Researcher: What surface of the target, a bacterial RiboL-PSP-HEPN domain-containing protein, does this minibinder cover?

Modeller: A largely hydrophobic patch of helices, rich in aromatic side chains, and an adjoining loop. All structures and outcomes here are computed predictions, with no laboratory measurement behind them.

Researcher: The target sequence is: MRDALQEQLQQCKAELDNIDSIIRSSPLDKNVPYLTMYALIKSCGTIEYVFKSIVADYFSISTIPQIHTYIDNTVREGYSSPKYDNICRLIRKFDDKWTKAFKQNIEDHPNKNKIIDSINSLVNNRHQFAHGKNPTVSFKEIQNYYSDSVEVLNILDAVVK

The starting binder is: SSKEEMKAKMKAAFEAKKKGGSLERLAFIVAQLFRDFPKVEKVLQRALDKGFKFDDEKDIKSFAKKLGISEKEAKDFLKVLQAIMTGEDDDDD

Co-folded model of the target and the binder:
Amino acid sequence: MRDALQEQLQQCKAELDNIDSIIRSSPLDKNVPYLTMYALIKSCGTIEYVFKSIVADYFSISTIPQIHTYIDNTVREGYSSPKYDNICRLIRKFDDKWTKAFKQNIEDHPNKNKIIDSINSLVNNRHQFAHGKNPTVSFKEIQNYYSDSVEVLNILDAVVK
Amino acid sequence: SSKEEMKAKMKAAFEAKKKGGSLERLAFIVAQLFRDFPKVEKVLQRALDKGFKFDDEKDIKSFAKKLGISEKEAKDFLKVLQAIMTGEDDDDD
């Protein structure tokens, strides 16, 4: 994975670790729900940004700026969420061989169901919040979903070559 | 890595466009072509820097000459590039 994307993932992890420390120090603090919702939005947004950048960066080798800009904008505009099925649909538009390899590598993962459920749950909870609902997800669940989602993105990055 | 392989990949891009391939699919095929034949990208980039016009027969002829391909091969490939760069797909050639 490109260093810039790794840095984004690590920055988000560091923010989650800081929030974890705050919540552990004062678990009944009235601000815990606000920190939890920030963690949800930040985690999902970071996963989405990195997902789209993995695909768009395949075209960064091209020195034609109009092609790179068009594809980057299309990727961002066409798919707003990194649910497992949406990732598959996006990469299939570019090359079906990418989709087949991605699905196979996920299937070979010893915790395949867990990592798929985690990235989907992260997105679903962010969606509920965005529609004015109050998701019941805990901070610890968000932290675990983020970690599993990073594993999904590592598999994707290995396929998009 | 012959000129014939380059032409075949350029033709494949146009055939994918004719079959109604998505702009994403066309961009992927063109990206692979540029990776395999960087000269195509370099000639195109220099032409674009000089104000290349996709509907100008003199510009098309110059592009074809620099790549050692026919004007028809150049026109067909340039339709793929134009579709990607504008986000529009022409119905008829």

Each variant mutates the reference, the best binder so far. Is E24→R a predicted improvement?

Modeller: No, it's a large step backward. E24, in the binder's second helix, rests against the target's T74, K93 and F94. Arginine leaves no reliable docking, perhaps because its positive charge faces K93.

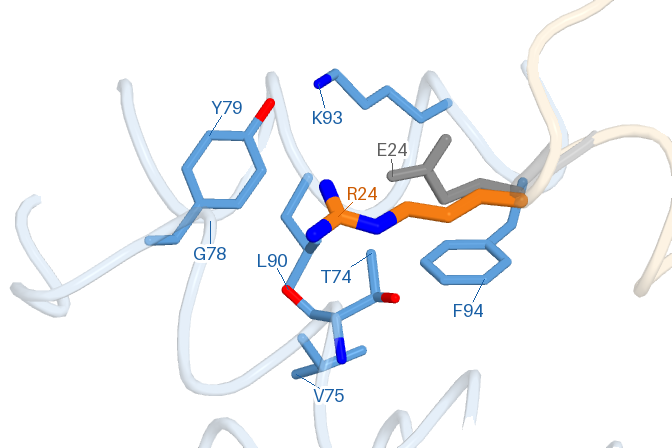
E24→R overlaid on the reference pose near K93 and F94, with the old side chain gray, the new orange and target residues blue. These views use one predicted model apiece and draw its polar contacts as dashes; some don't hold up in repeat predictions, and the text doesn't count them.

Researcher: Does R35→W improve predicted recognition?

Modeller: No, it worsens sharply. R35, on the same helix, lies against the target's Y58 and hydrogen-bonds to its backbone. With tryptophan the placement becomes uncertain; a rigid ring probably can't reproduce arginine's flexible reach.

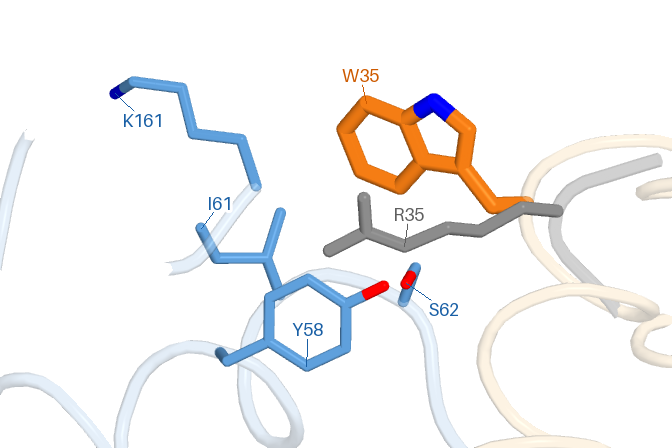
R35→W beside target Y58, I61 and S62.

Researcher: In which direction does E24→V + F28→V + R35→H push predicted binding?

Modeller: Steeply downward, with no convincing complex. Besides altering positions 24 and 35, it shrinks F28, which nestles among the target's Y58, F94, D95 and W98. The blame can't be apportioned.

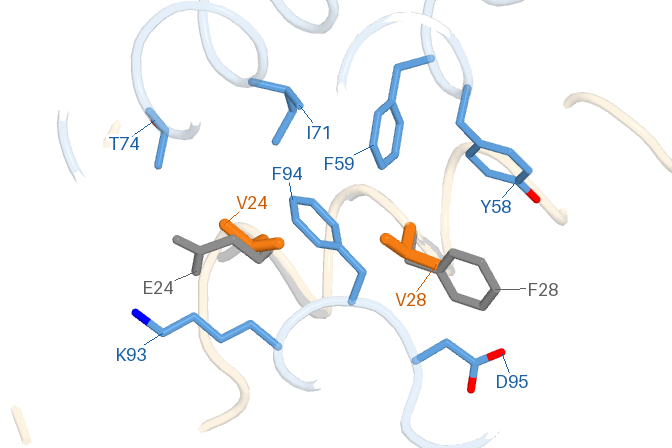
E24→V and F28→V overlaid on the reference pose near target Y58, K93 and F94.

Researcher: What's your verdict on R35→A: help, hindrance or neither?

Modeller: A major hindrance, as modelled, and the docking is again unreliable. Alanine is too short to reach the target's Y58 backbone. Since small and bulky replacements both fare badly, arginine's own interactions seem to matter.

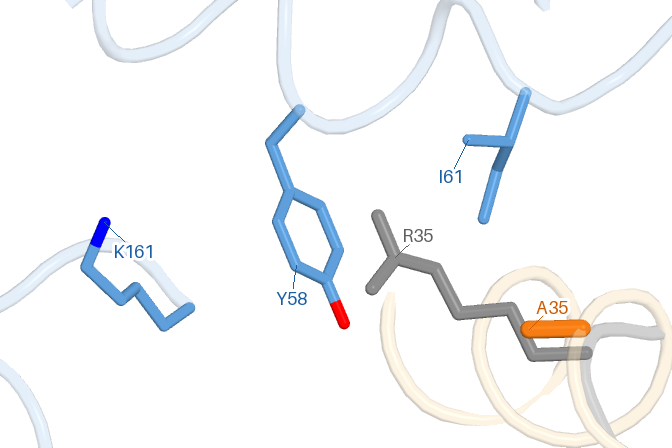
R35→A beside target Y58 and I61.

Researcher: Say whether L48→V + L81→V raises predicted binding.

Modeller: It does, and this becomes the reference. Position 48, in the binder's third helix, trades contact with the target's I64 for Q66. Position 81, in the fifth helix, loses its faint touch on target I67. Those small shifts don't explain the gain.

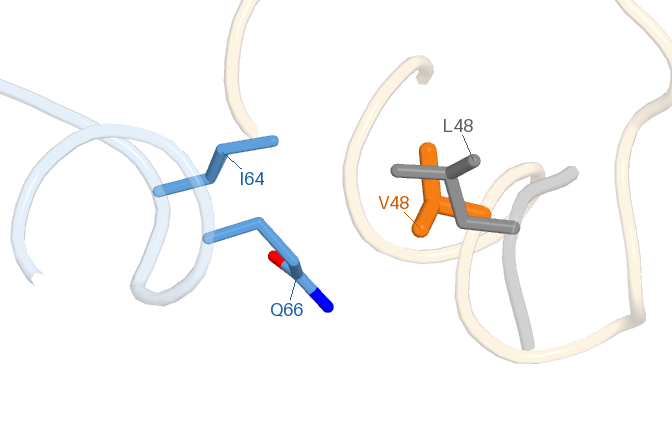
L48→V beside target I64 and Q66.

Researcher: Is F28→W + V30→M + F34→S an improvement?

Modeller: No, it's predicted to be far worse, with no dependable pose. In the second helix, F28 and V30, which grazes the target's I67, both grow, while F34 loses the ring lying against target S62 and T63. Crowding or lost packing could be responsible.

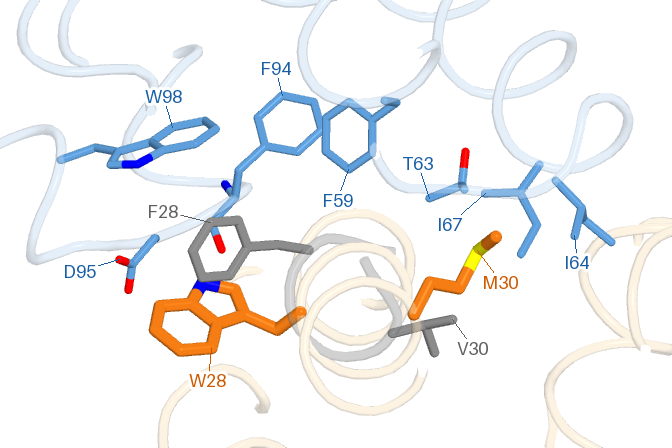
F28→W and V30→M overlaid on the reference pose near target F59, I67 and W98.

Researcher: Does A27→I + A31→T improve recognition?

Modeller: Yes, predicted recognition improves, and both mutations are kept. In the second helix, A27 touches the target's I71, whereas isoleucine reaches F59, I67 and Y70. Position 31 shifts from target F59 and S62 to Y58 and F59. Fuller packing on this hydrophobic patch plausibly outweighs the hydrogen bonds lost from binder S22 and Q32.

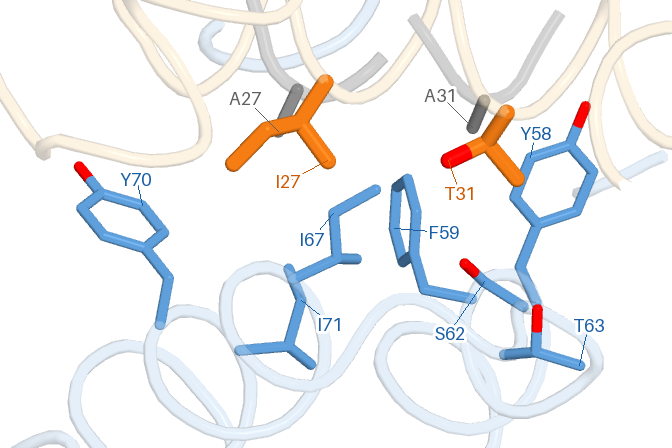
A27→I and A31→T among target Y58, F59, I67 and Y70.

Researcher: Which way does M85→V push binding?

Modeller: Far downward in the prediction. M85, in the fifth helix, leans on the target's Q66. Valine is shorter, but that alone hardly explains why the whole placement turns uncertain.

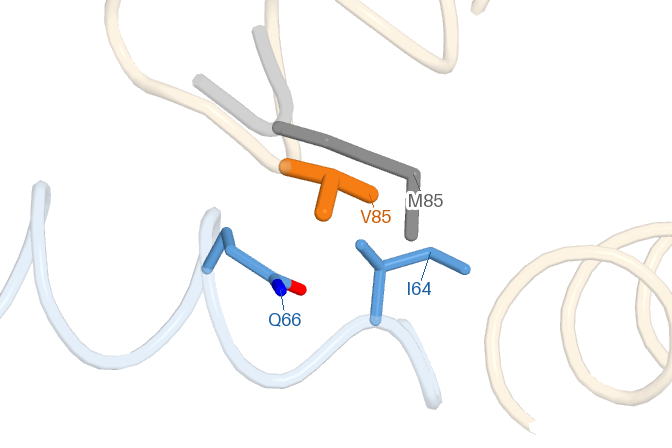
M85→V overlaid on the reference pose near target I64 and Q66.

Researcher: Does E24→Q help or hinder?

Modeller: It hinders predicted binding. Glutamine retains glutamate's current hydrogen bond to the target's Y70 and its packing on Y70, K93 and F94, so the contacts offer no explanation. It may lose some attraction to K93 while gaining nothing in return.

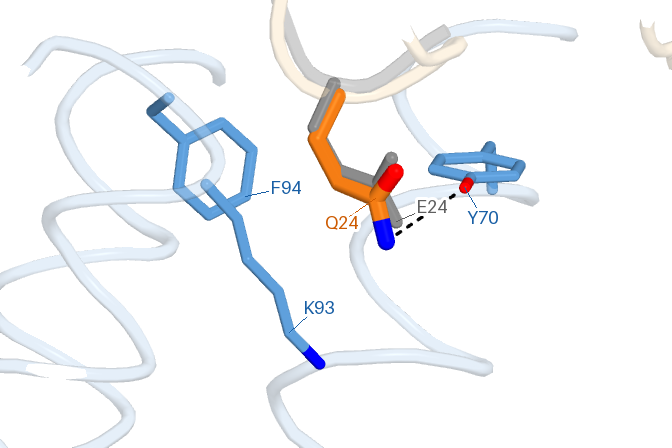
E24→Q beside target Y70, K93 and F94.

Researcher: Say whether L23→R + Q45→Y + M85→R raises binding.

Modeller: It doesn't; predicted binding falls steeply, without a credible docking. The binder's L23 rests on target Y70, Q45 hydrogen-bonds to T63, and M85 meets Q66. Charging two hydrophobic positions could hurt, as could a bulky ring against the target's loop.

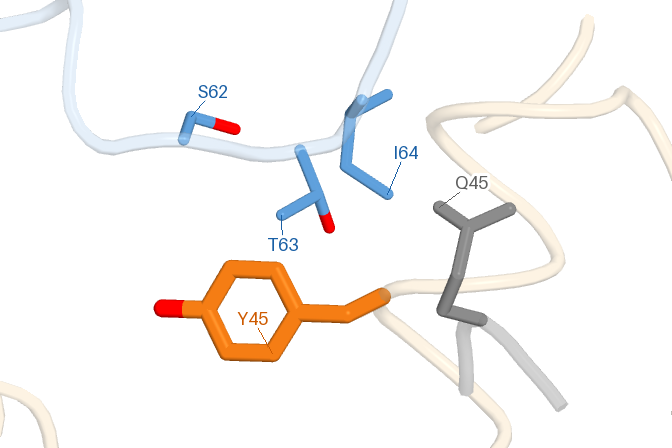
Q45→Y overlaid on the reference pose near target S62, T63 and I64.

Researcher: Is E41→N an improvement over the reference?

Modeller: Yes, a predicted improvement, and it carries forward. E41, in the third helix, hydrogen-bonds to the target's S62 and T63. Asparagine bonds to the backbones of I61 and T63 and to T63's side chain, while binder L44 gains contact with I64. A short amide, able to both donate and accept hydrogen bonds, seems well suited to this loop.

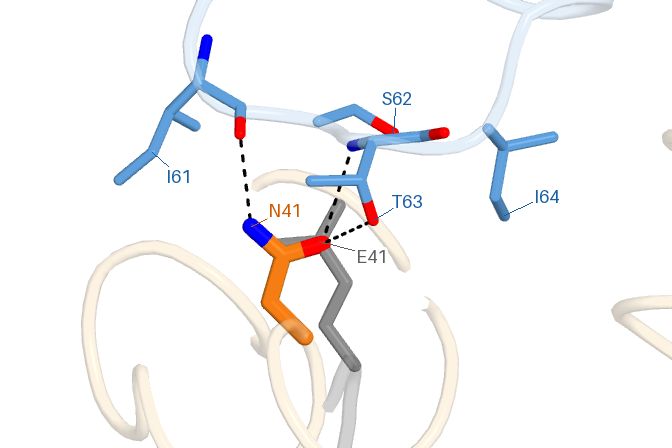
E41→N beside target I61, S62 and T63.

Researcher: Does F28→G improve recognition?

Modeller: No, predicted recognition worsens. The phenyl ring sits among the target's Y58, F59, F94, D95 and W98; glycine merely brushes F59 and F94. Binder Q32 regains a hydrogen bond to Y58, apparently too little to offset the emptied pocket.

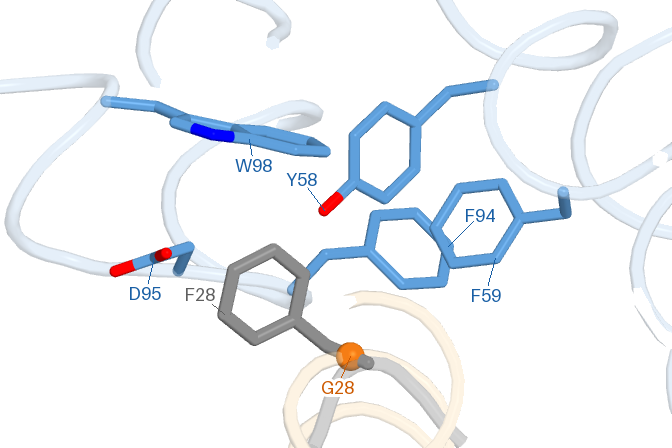
F28→G among target Y58, F59, F94 and W98.

Researcher: Where does E24→P push predicted binding?

Modeller: Upward, giving a new reference. Proline gives up the hydrogen bond to the target's Y70 but still contacts Y70, K93 and F94, so neither that bond nor a negative charge is essential. Its nonpolar ring may suit the aromatics and steady the start of the second helix.

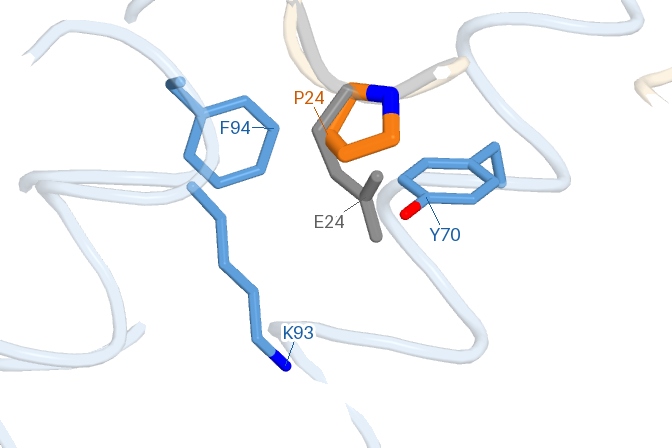
E24→P beside target Y70, K93 and F94.

Researcher: What's your verdict on P24→E + I27→A?

Modeller: A large predicted hindrance. Both positions lose the target's Y70, position 27 exchanges I67 for I71, and binder F28 loses target F59. Undoing the proline probably costs something already, and thinner packing at 27 may add to that.

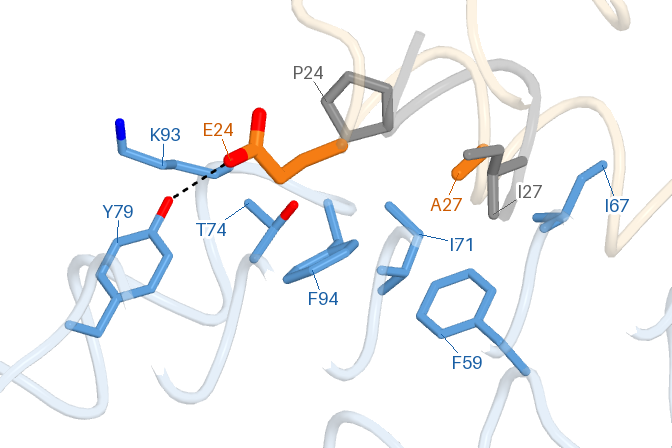
P24→E and I27→A near target F59, I67, K93 and F94.

Researcher: Say whether E5→K + Q45→G + M85→V raises binding.

Modeller: It does in the prediction, and all three are retained. Position 5, in the first helix, has no lasting target contact either way. Glycine replaces Q45's side-chain hydrogen bond to target T63 with one from its backbone, perhaps allowing a closer fit, and binder V48 picks up I64. V85 still meets Q66. That valine does badly alone in an earlier reference, so its effect apparently depends on context.

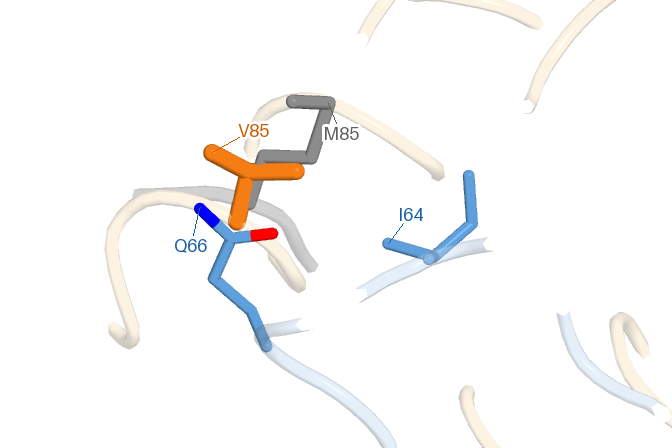
M85→V beside target I64 and Q66.

Researcher: Is R25→H + T31→M + F34→E an improvement?

Modeller: No, it's a predicted step backward. Histidine keeps R25's hydrogen bond to the target's F94 backbone but loses the salt bridge to D95. M31 additionally reaches target I61. E34 gives up packing on I64 and bonds to S62 and T63, while binder N41 loses some of its bonding to T63. The new contacts seem not to repay the losses.

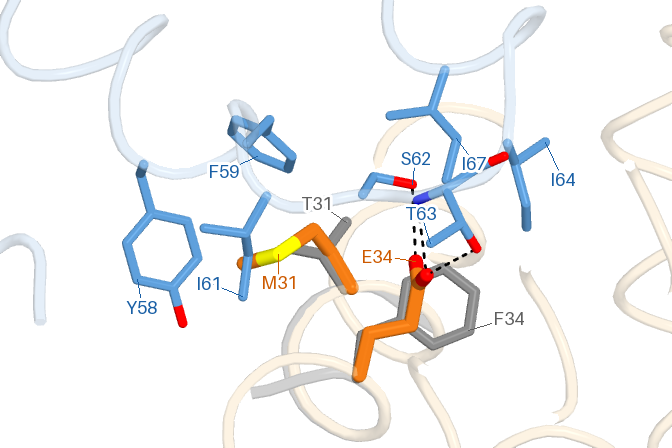
T31→M and F34→E near target F59, I61, S62 and T63.

Researcher: Does T31→I + V85→Y improve recognition?

Modeller: No, predicted recognition worsens. I31 adds the target's S62 and I67 to Y58 and F59. Y85 adds I64 to Q66, while binder V48 loses I64. The extra bulk may disturb the fit, though neither mutation is tested alone.

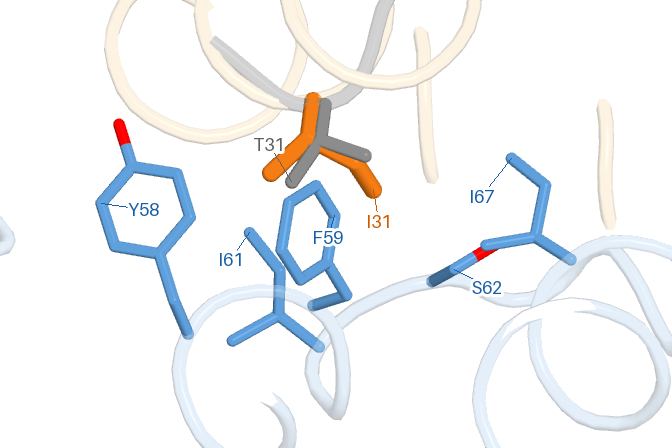
T31→I among target Y58, F59, S62 and I67.

Researcher: Which design comes out best overall?

Modeller: The one carrying E5→K + E24→P + A27→I + A31→T + E41→N + Q45→G + L48→V + L81→V + M85→V. It has a confidently modelled interface and is predicted to bind far better than the start.

Its sequence is: SSKEKMKAKMKAAFEAKKKGGSLPRLIFIVTQLFRDFPKVNKVLGRAVDKGFKFDDEKDIKSFAKKLGISEKEAKDFLKVVQAIVTGEDDDDD

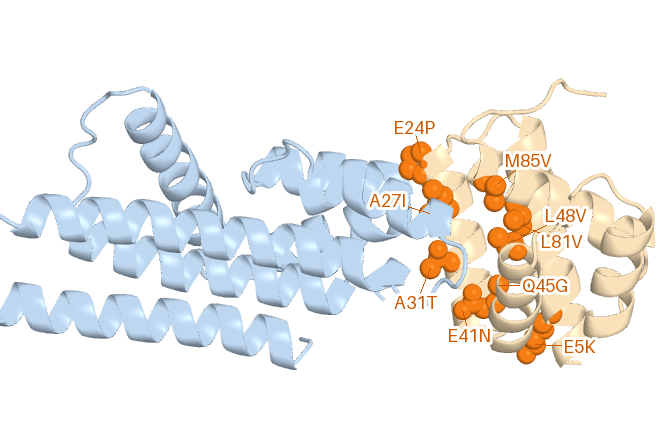
The final complex, with the target pale blue, the binder pale orange and side chains that differ from the start as orange spheres.

Researcher: What does this target want from a binder?

Modeller: The predictions favor a hydrophobic second helix: proline at 24 against the target's Y70 and F94, phenylalanine at 28 in the aromatic pocket, and isoleucine at 27 paired with a modest threonine at 31. Arginines flank this core, with 25 reaching target D95 and 35 the Y58 backbone. Along the target's loop, they favor asparagine at 41 and, in combination with other mutations, glycine at 45. Binder F34, L44, V48 and I84 supply nonpolar cover for target I64 and I67.

They argue against arginine or glutamine at 24, replacing R35, and emptying the pocket at 28. Variants with larger residues at 31 or 85 also fare worse, though always alongside other mutations, so extra contacts alone are no guarantee of better predicted binding.